User: The target is an archaeal SpoU-type tRNA/rRNA methyltransferase domain-containing protein: MVTFILVESQNSGNIGAVARAINNFGFDKIVLINPKVDHLNKEAMDRSCHAKQVLKDARVEKNLDILKEFDLVIGTTGVMGTNYNLLRTSISCTEIGKTLKLSKKKNIAFVFGREDHGLKNSELEKCDIVTTIPTNKENPALNLSHAVSIVAYETSKVFLETNILSHMNKPIKVEKEALDSSIKDALDRIEFSTPQKKKTAYTVLSRTIMKAVPSKRELMALIGFFKKIK

The starting minibinder is: GSFDSFLELFNEDDKKVLIMLAAVLLFFKSREGFYGDEDDENYKDFKKEFYKSVKEFFDEFGLSEELLEEFMKMI

Where does it sit?

Reply: Its second and third helices lie against a mostly helical site between target Ile183 and Lys230, where hydrophobic side chains mix with charged ones. Residues numbered up to 75 are the binder's, and higher numbers are the target's. All structures and binding effects here come from computation, not experiment.

User: Binder Asp14 forms a salt bridge with target Lys197, Lys16 touches Ile190, Phe57 contacts Lys197 and Ala201, and Phe61 lies against Gln196, Lys197 and Thr200. Is a mutant with Asp14Asn, Lys16Tyr, Phe57Leu and Phe61Asn tolerated without loss of affinity?

Reply: No, predicted affinity falls sharply, and no reliable binding arrangement emerges. Losing both a charge partner and aromatic packing around Lys197 may be responsible, but the edits cannot be separated.

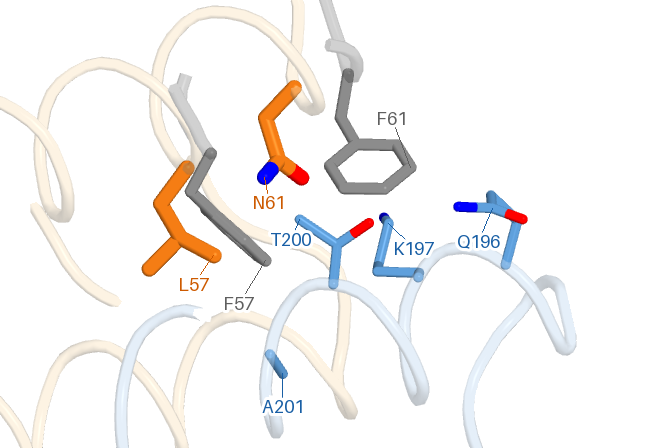
Phe61Asn and Phe57Leu are overlaid on the parent pose by Gln196, Lys197, Thr200 and Ala201, with old side chains gray, new ones orange and target residues blue. Each close-up shows one of several predicted models, with close polar atoms joined by dashes; the text follows the consensus of the predictions, so the two can differ.

User: Glu41 has no lasting target contact, while Phe46 rests on Thr208 and Ala212. What do Glu41Pro and Phe46Arg do to binding?

Reply: Decline, predicted to be large. Neither new residue holds a contact. Phe57 trades Lys197 for Val204, and the hydrogen bonds from Asp13 to Ser193 and Ser53 to Thr208 vanish. Proline may distort the third helix, while arginine removes hydrophobic packing.

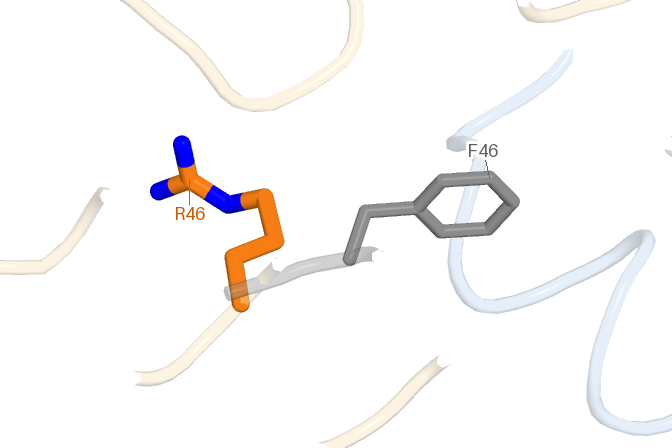
Phe46Arg is shown with the old binder overlaid on the new pose and no target residue close enough to draw.

User: Asp13 bonds to Ser193 and Lys197, Phe27 contacts Glu218, Ala221 and Leu222, Arg31 bonds to Glu218 and the Ala212 backbone, and Ser53 hydrogen-bonds to Arg207 and Thr208. How does binding shift, if at all, with Asp13Gly, Phe27Val, Arg31Lys and Ser53Lys?

Reply: It shifts far downward in the prediction, leaving the binder's placement uncertain. Polar links are probably disrupted across the site, and Lys53 would bring positive charge near Arg207.

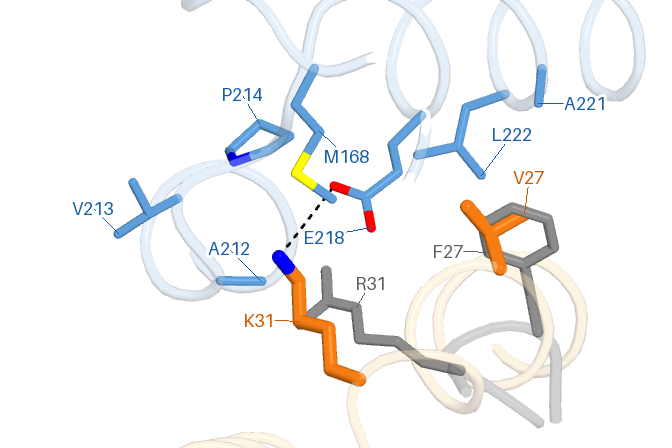
Phe27Val and Arg31Lys appear with target Ala212, Pro214, Glu218 and Leu222.

User: Met20 nestles among Leu187, Leu205, Phe226 and Ile229, and Lys16, Arg31 and Ser53 have the contacts described. Are Lys16Arg, Met20Arg, Arg31Pro and Ser53Asn tolerated together?

Reply: No, much of the predicted affinity is lost, with no dependable pose. Likely suspects are arginine's charge in a hydrophobic pocket and proline within a helix.

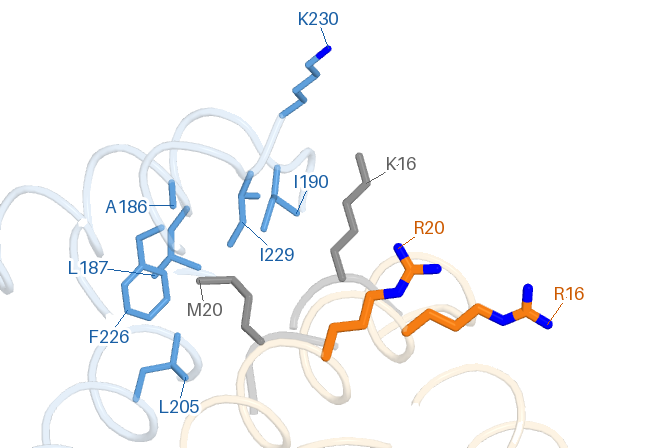
Met20Arg and Lys16Arg appear with target Leu187, Ile190, Leu205, Phe226 and Ile229.

User: Phe46 sits on Thr208 and Ala212, and Val54 grazes Val204. What is the consequence of Phe46Ile with Val54Trp?

Reply: Decline, and a steep one as modelled. No clear complex forms, perhaps because tryptophan is too bulky for valine's space.

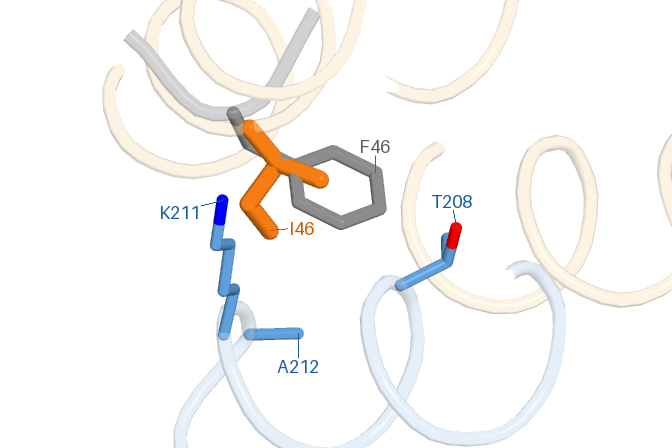
Phe46Ile appears with target Thr208, Lys211 and Ala212.

User: Arg31 pairs with Glu218, and Glu56 with Arg207. Which way, if any, do Arg31Ala and Glu56Gly move binding?

Reply: Strongly downward, by prediction, and the pose is unresolved. Both salt bridges become impossible, and glycine may also loosen the helix.

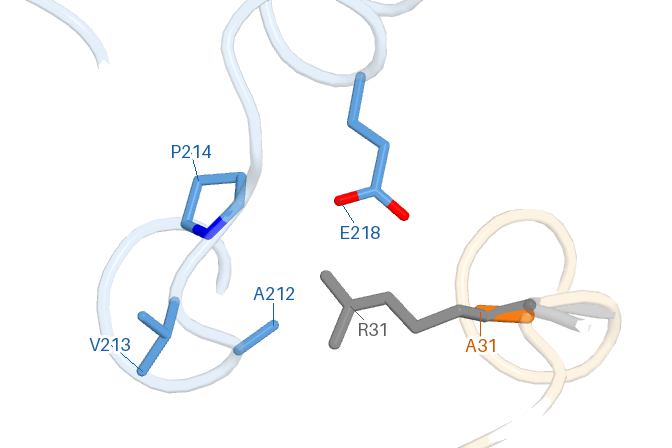
Arg31Ala is overlaid on the parent pose by target Ala212, Val213, Pro214 and Glu218.

User: Leu21 leans on Val204 and Leu205, and Glu56 still pairs with Arg207. Does affinity survive Leu21Ala with Glu56Arg?

Reply: No, a large loss is expected, with no trustworthy pose. Alanine probably leaves a hydrophobic gap, while Arg56 would repel its former partner.

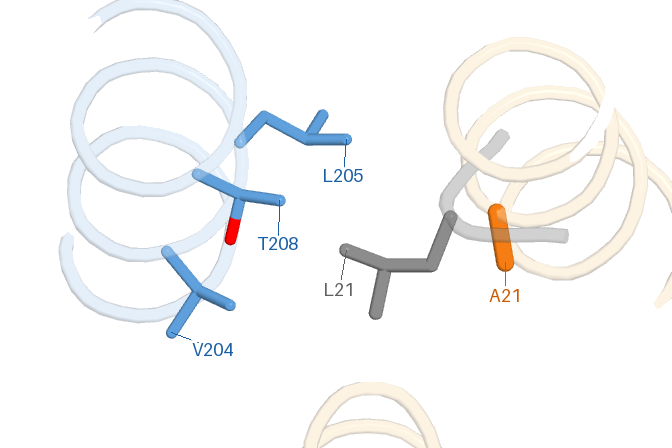
Leu21Ala appears with target Val204, Leu205 and Thr208.

User: Ile19 makes no persistent contact, and Phe57 touches Lys197 and Ala201. How would you sum up Ile19Ser with Phe57Leu?

Reply: Improvement in predicted binding, so this mutant becomes the parent sequence. Ser19 makes no steady contact either, while Leu57 packs against Ala201 and Val204. Glu60 gains packing on Gln196, although Phe46 and Ser53 loosen from Thr208 and Asp13 loses a hydrogen bond to Ser193. Leucine may fit these small hydrophobic neighbors better, though Ser19 could contribute. Phe57Leu alone therefore seems unlikely to explain the first mutant's decline.

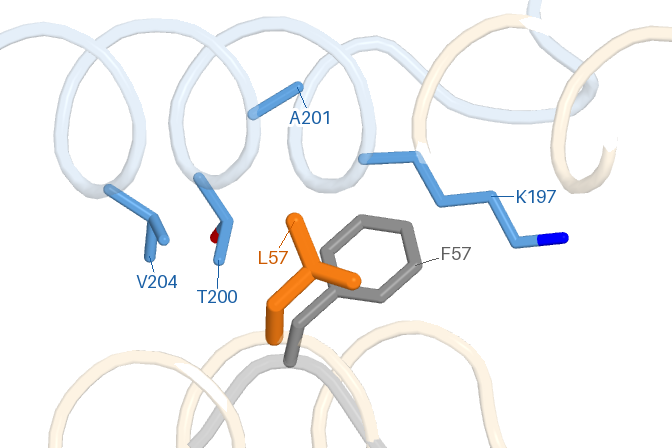
Phe57Leu appears with target Lys197, Thr200, Ala201 and Val204.

User: Phe27 contacts Glu218, Ala221 and Leu222, and Phe28 contacts Ile209, Ala212, Pro214 and Leu222. Phe50 rests on Thr208, while Ser53 now only brushes Val204, Arg207 and Thr208. Does binding shift with Phe27Leu, Phe28Ala, Phe50Leu and Ser53Asn?

Reply: It shifts upward in the model, making this the new parent sequence. Leu27 covers Ala212, Pro214, Glu218 and Leu222, Ala28 touches Ala212, and Leu50 skims Thr208 and Lys211. Asn53 hydrogen-bonds to Arg207. Elsewhere, Asp13 meets Ile190 and Glu191 and Lys16 reaches Ile229, while Asp14 loses its salt bridge and Val17 and Leu21 lose some packing. Smaller side chains may let the helices settle differently, but no single edit can take the credit.

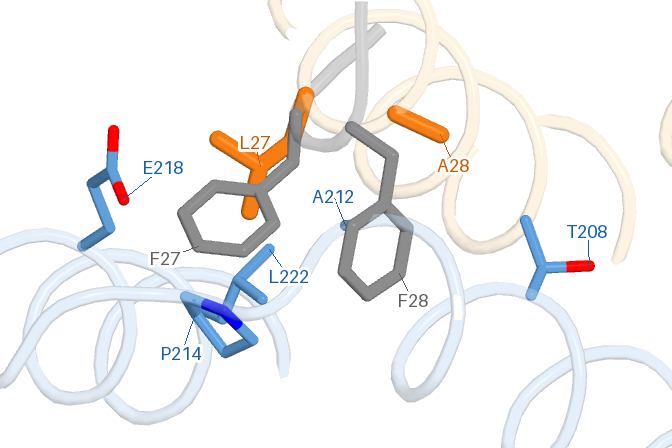
Phe27Leu and Phe28Ala appear by Ala212, Pro214, Glu218 and Leu222, with the old binder overlaid on the new pose.

User: Asp13 now adjoins Ile190 and Glu191, and Lys16 touches Ile190, Ile229 and Lys230. Val24 contacts Thr208, Ile209 and Phe226, while Arg31 bonds to Glu218 and the Ala212 and Val213 backbone. Are Asp13Phe, Lys16Tyr, Val24Ser and Arg31Asn tolerated?

Reply: No, computed affinity drops greatly, and the binder finds no convincing position. Serine probably suits the hydrophobic center poorly, and asparagine lacks arginine's reach and charge.

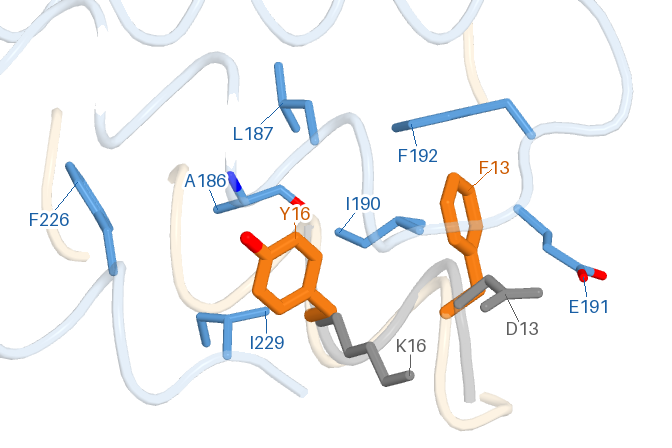
Lys16Tyr and Asp13Phe are overlaid on the parent pose by Ile190, Glu191, Phe192 and Ile229.

User: Ala23 touches Phe225, Glu56 contacts Val204 and Arg207, and Glu60 hydrogen-bonds to Thr200 beside Gln196 and Lys197. Lys16 is as before. What verdict describes Lys16Gln, Ala23Gly, Glu56Met and Glu60Ile?

Reply: Decline, predicted to be severe, without a settled pose. Hydrophobic replacements cannot keep the glutamates' salt bridge and hydrogen bond, which may explain it.

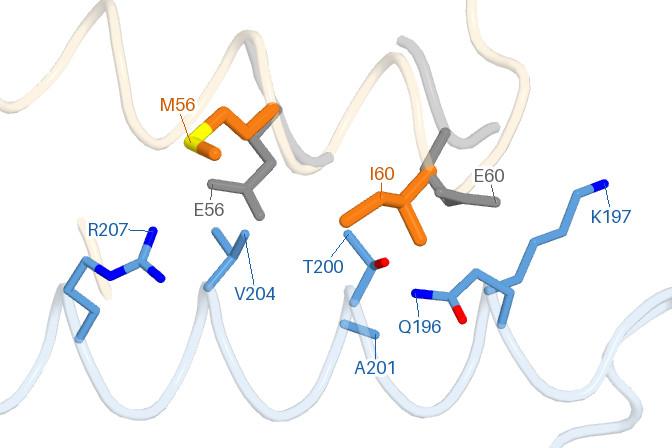
Glu60Ile and Glu56Met are overlaid on the parent pose by Gln196, Thr200, Val204 and Arg207.

User: Gly36 lies in a loop without steady target contact, and Phe46 now just grazes Lys211. How does binding respond to Gly36Tyr and Phe46Asn?

Reply: It is predicted to weaken. Neither new residue engages the target consistently, and Leu27 loses Leu222. These contacts explain little, so the cause may lie in the binder's own fold.

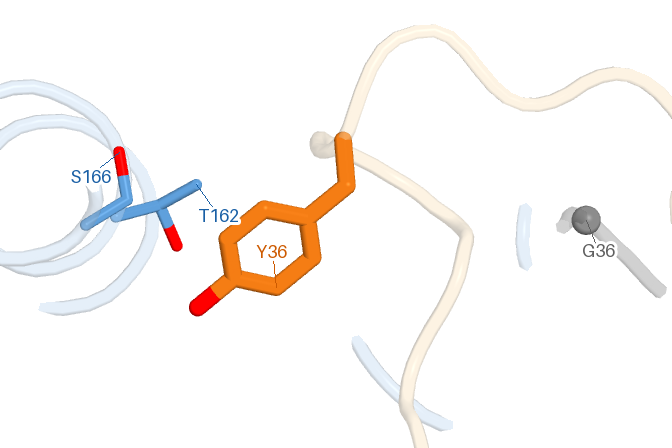
Gly36Tyr appears near target Thr162 and Ser166, with the old binder overlaid on the new pose.

User: Ser19 brushes Phe225, Leu25 rests on Thr208, Arg31 holds Ala212, Val213 and Glu218, and Tyr35 grazes Lys211. Is affinity retained with Ser19Lys, Leu25Ser, Arg31Val and Tyr35Lys?

Reply: No, modelled affinity falls. Lys19 and Ser25 make only glancing contact, and Lys35 nothing steady. Val31 touches Pro214 but cannot form arginine's bonds. Val24 gains Leu205, yet Leu27 and Ala28 leave Ala212, suggesting that this end loses its anchor.

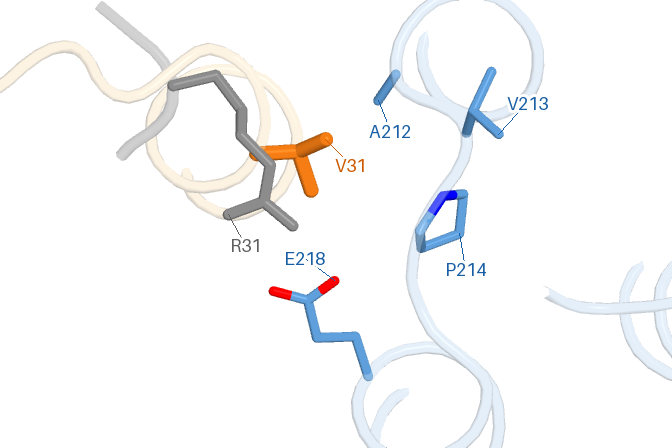
Arg31Val appears by Ala212, Val213, Pro214 and Glu218, with the old binder overlaid on the new pose.

User: Asn53 bonds to Arg207, Leu57 covers Ala201 and Val204, and Asp13 and Arg31 keep their partners. What follows from Asp13Gly, Arg31Lys, Asn53Lys and Leu57Phe?

Reply: Decline, a large one by prediction. Gly13 hardly reaches Ile190, while Phe57 keeps leucine's neighbors. Lys31 retains the Glu218 salt bridge but not the backbone hydrogen bonds, and Lys53 lies against Arg207, Thr208 and Lys211 without hydrogen bonding. Packing also changes at Met20, Leu25 and Leu27, each losing a partner. Charge alone may be insufficient at position 31, and Lys53 may be repelled by its positive neighbors.

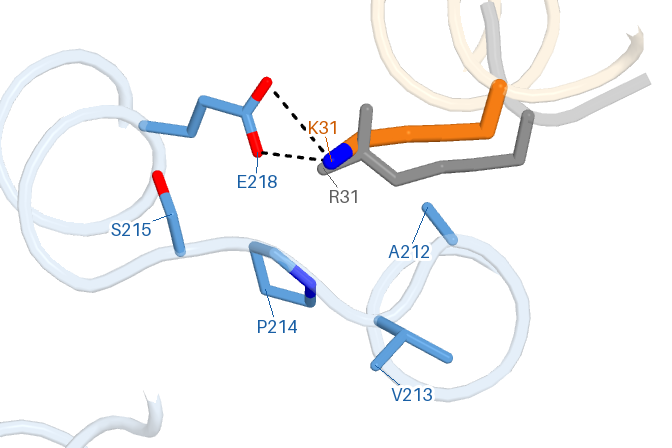
Arg31Lys appears with target Ala212, Val213, Pro214 and Glu218.

User: Leu27 touches Ala212, Pro214, Glu218 and Leu222, while Asn42 has no regular contact. Do Leu27Val and Asn42Asp shift binding?

Reply: Predicted binding hardly shifts, and the parent sequence stays. Val27 keeps all those partners except Ala212, Asp42 remains unengaged, and Val24 loses Phe226. A smaller aliphatic side chain apparently suffices at position 27.

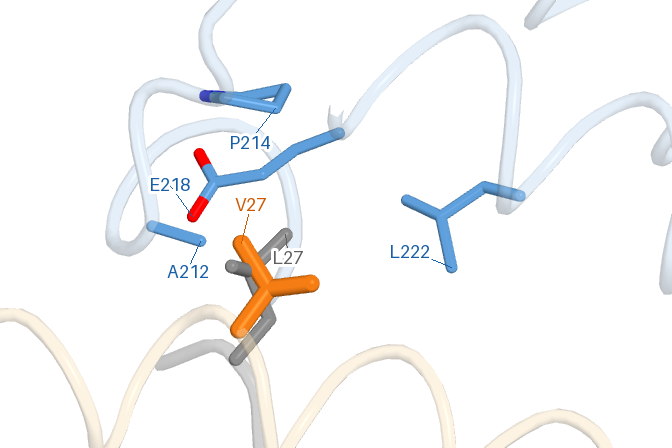
Leu27Val appears with target Ala212, Pro214, Glu218 and Leu222.

User: Leu21 contacts Leu205, Leu27 occupies that same patch, Glu56 pairs with Arg207, and Phe61 lies on Phe192 and Lys197. Can the binder tolerate Leu21Tyr, Leu27Met, Glu56Asp and Phe61Glu?

Reply: No, expected affinity plunges, and no pose is reliable. Tyrosine may crowd the center, aspartate may fall short of Arg207, and glutamate gives up aromatic packing.

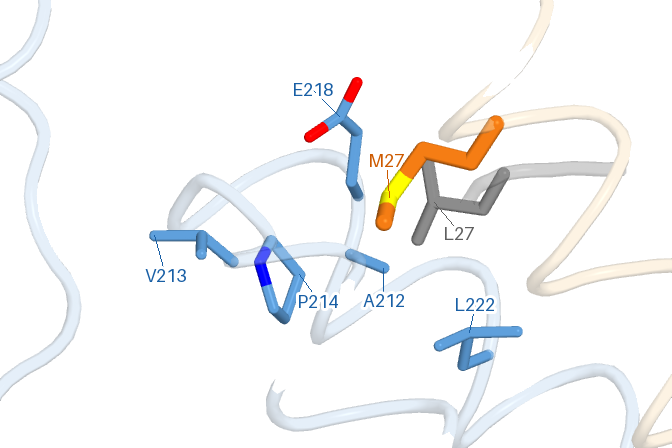
Leu27Met is overlaid on the parent pose by Ala212, Pro214, Glu218 and Leu222.

User: Asp13 sits near the like-charged Glu191, Leu25 touches Thr208, Phe46 brushes Lys211, and Glu49 forms a salt bridge with Lys211. What verdict fits Asp13Asn, Leu25Met, Phe46Trp and Glu49Lys?

Reply: Decline, in predicted binding. Asn13 gains a hydrogen bond to the Glu191 backbone, but Met25 and Lys49 only skim the target, Trp46 has no stable contact, and Arg31 loses Ala212. Reversing the charge facing Lys211 may outweigh any benefit at position 13.

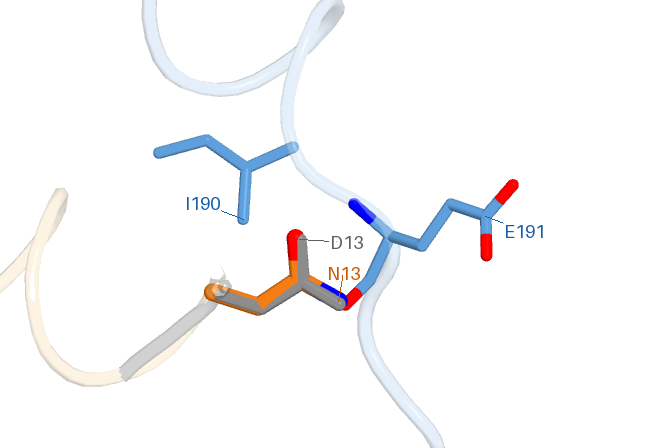
Asp13Asn appears with target Ile190 and Glu191.

User: Which design is best overall, and what does this target want?

Reply: The best carries Ile19Ser, Phe27Leu, Phe28Ala, Phe50Leu, Ser53Asn and Phe57Leu. It is predicted to bind far better than the start, with a confidently modelled interface.

Its sequence is: GSFDSFLELFNEDDKKVLSMLAAVLLLAKSREGFYGDEDDENYKDFKKELYKNVKELFDEFGLSEELLEEFMKMI

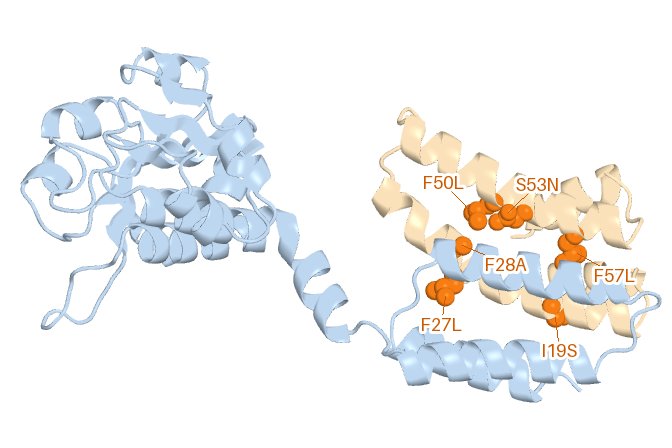
The whole final complex shows the target in pale blue, the binder in pale orange and the changed side chains as orange spheres.

Since every mutant combines edits, preferences at single positions are inferences. The predictions favor a hydrophobic center, with binder Met20, Leu21 and Val24 against target Leu187, Leu205, Ile209 and Phe226, and Val17 and Phe61 against Phe192. They favor modest aliphatic side chains nearby: leucine or valine at 27, alanine at 28, and leucine at 50 and 57.

Around that center, they favor matched polar partners: binder Arg31 for target Glu218 and the neighboring backbone, Glu49 for Lys211, Asn53 and Glu56 for Arg207, and Glu60 for Thr200. They disfavor charged or polar residues in the center, positive charges facing Arg207 or Lys211, proline or glycine in the contacting helices, and replacing Arg31, even with lysine.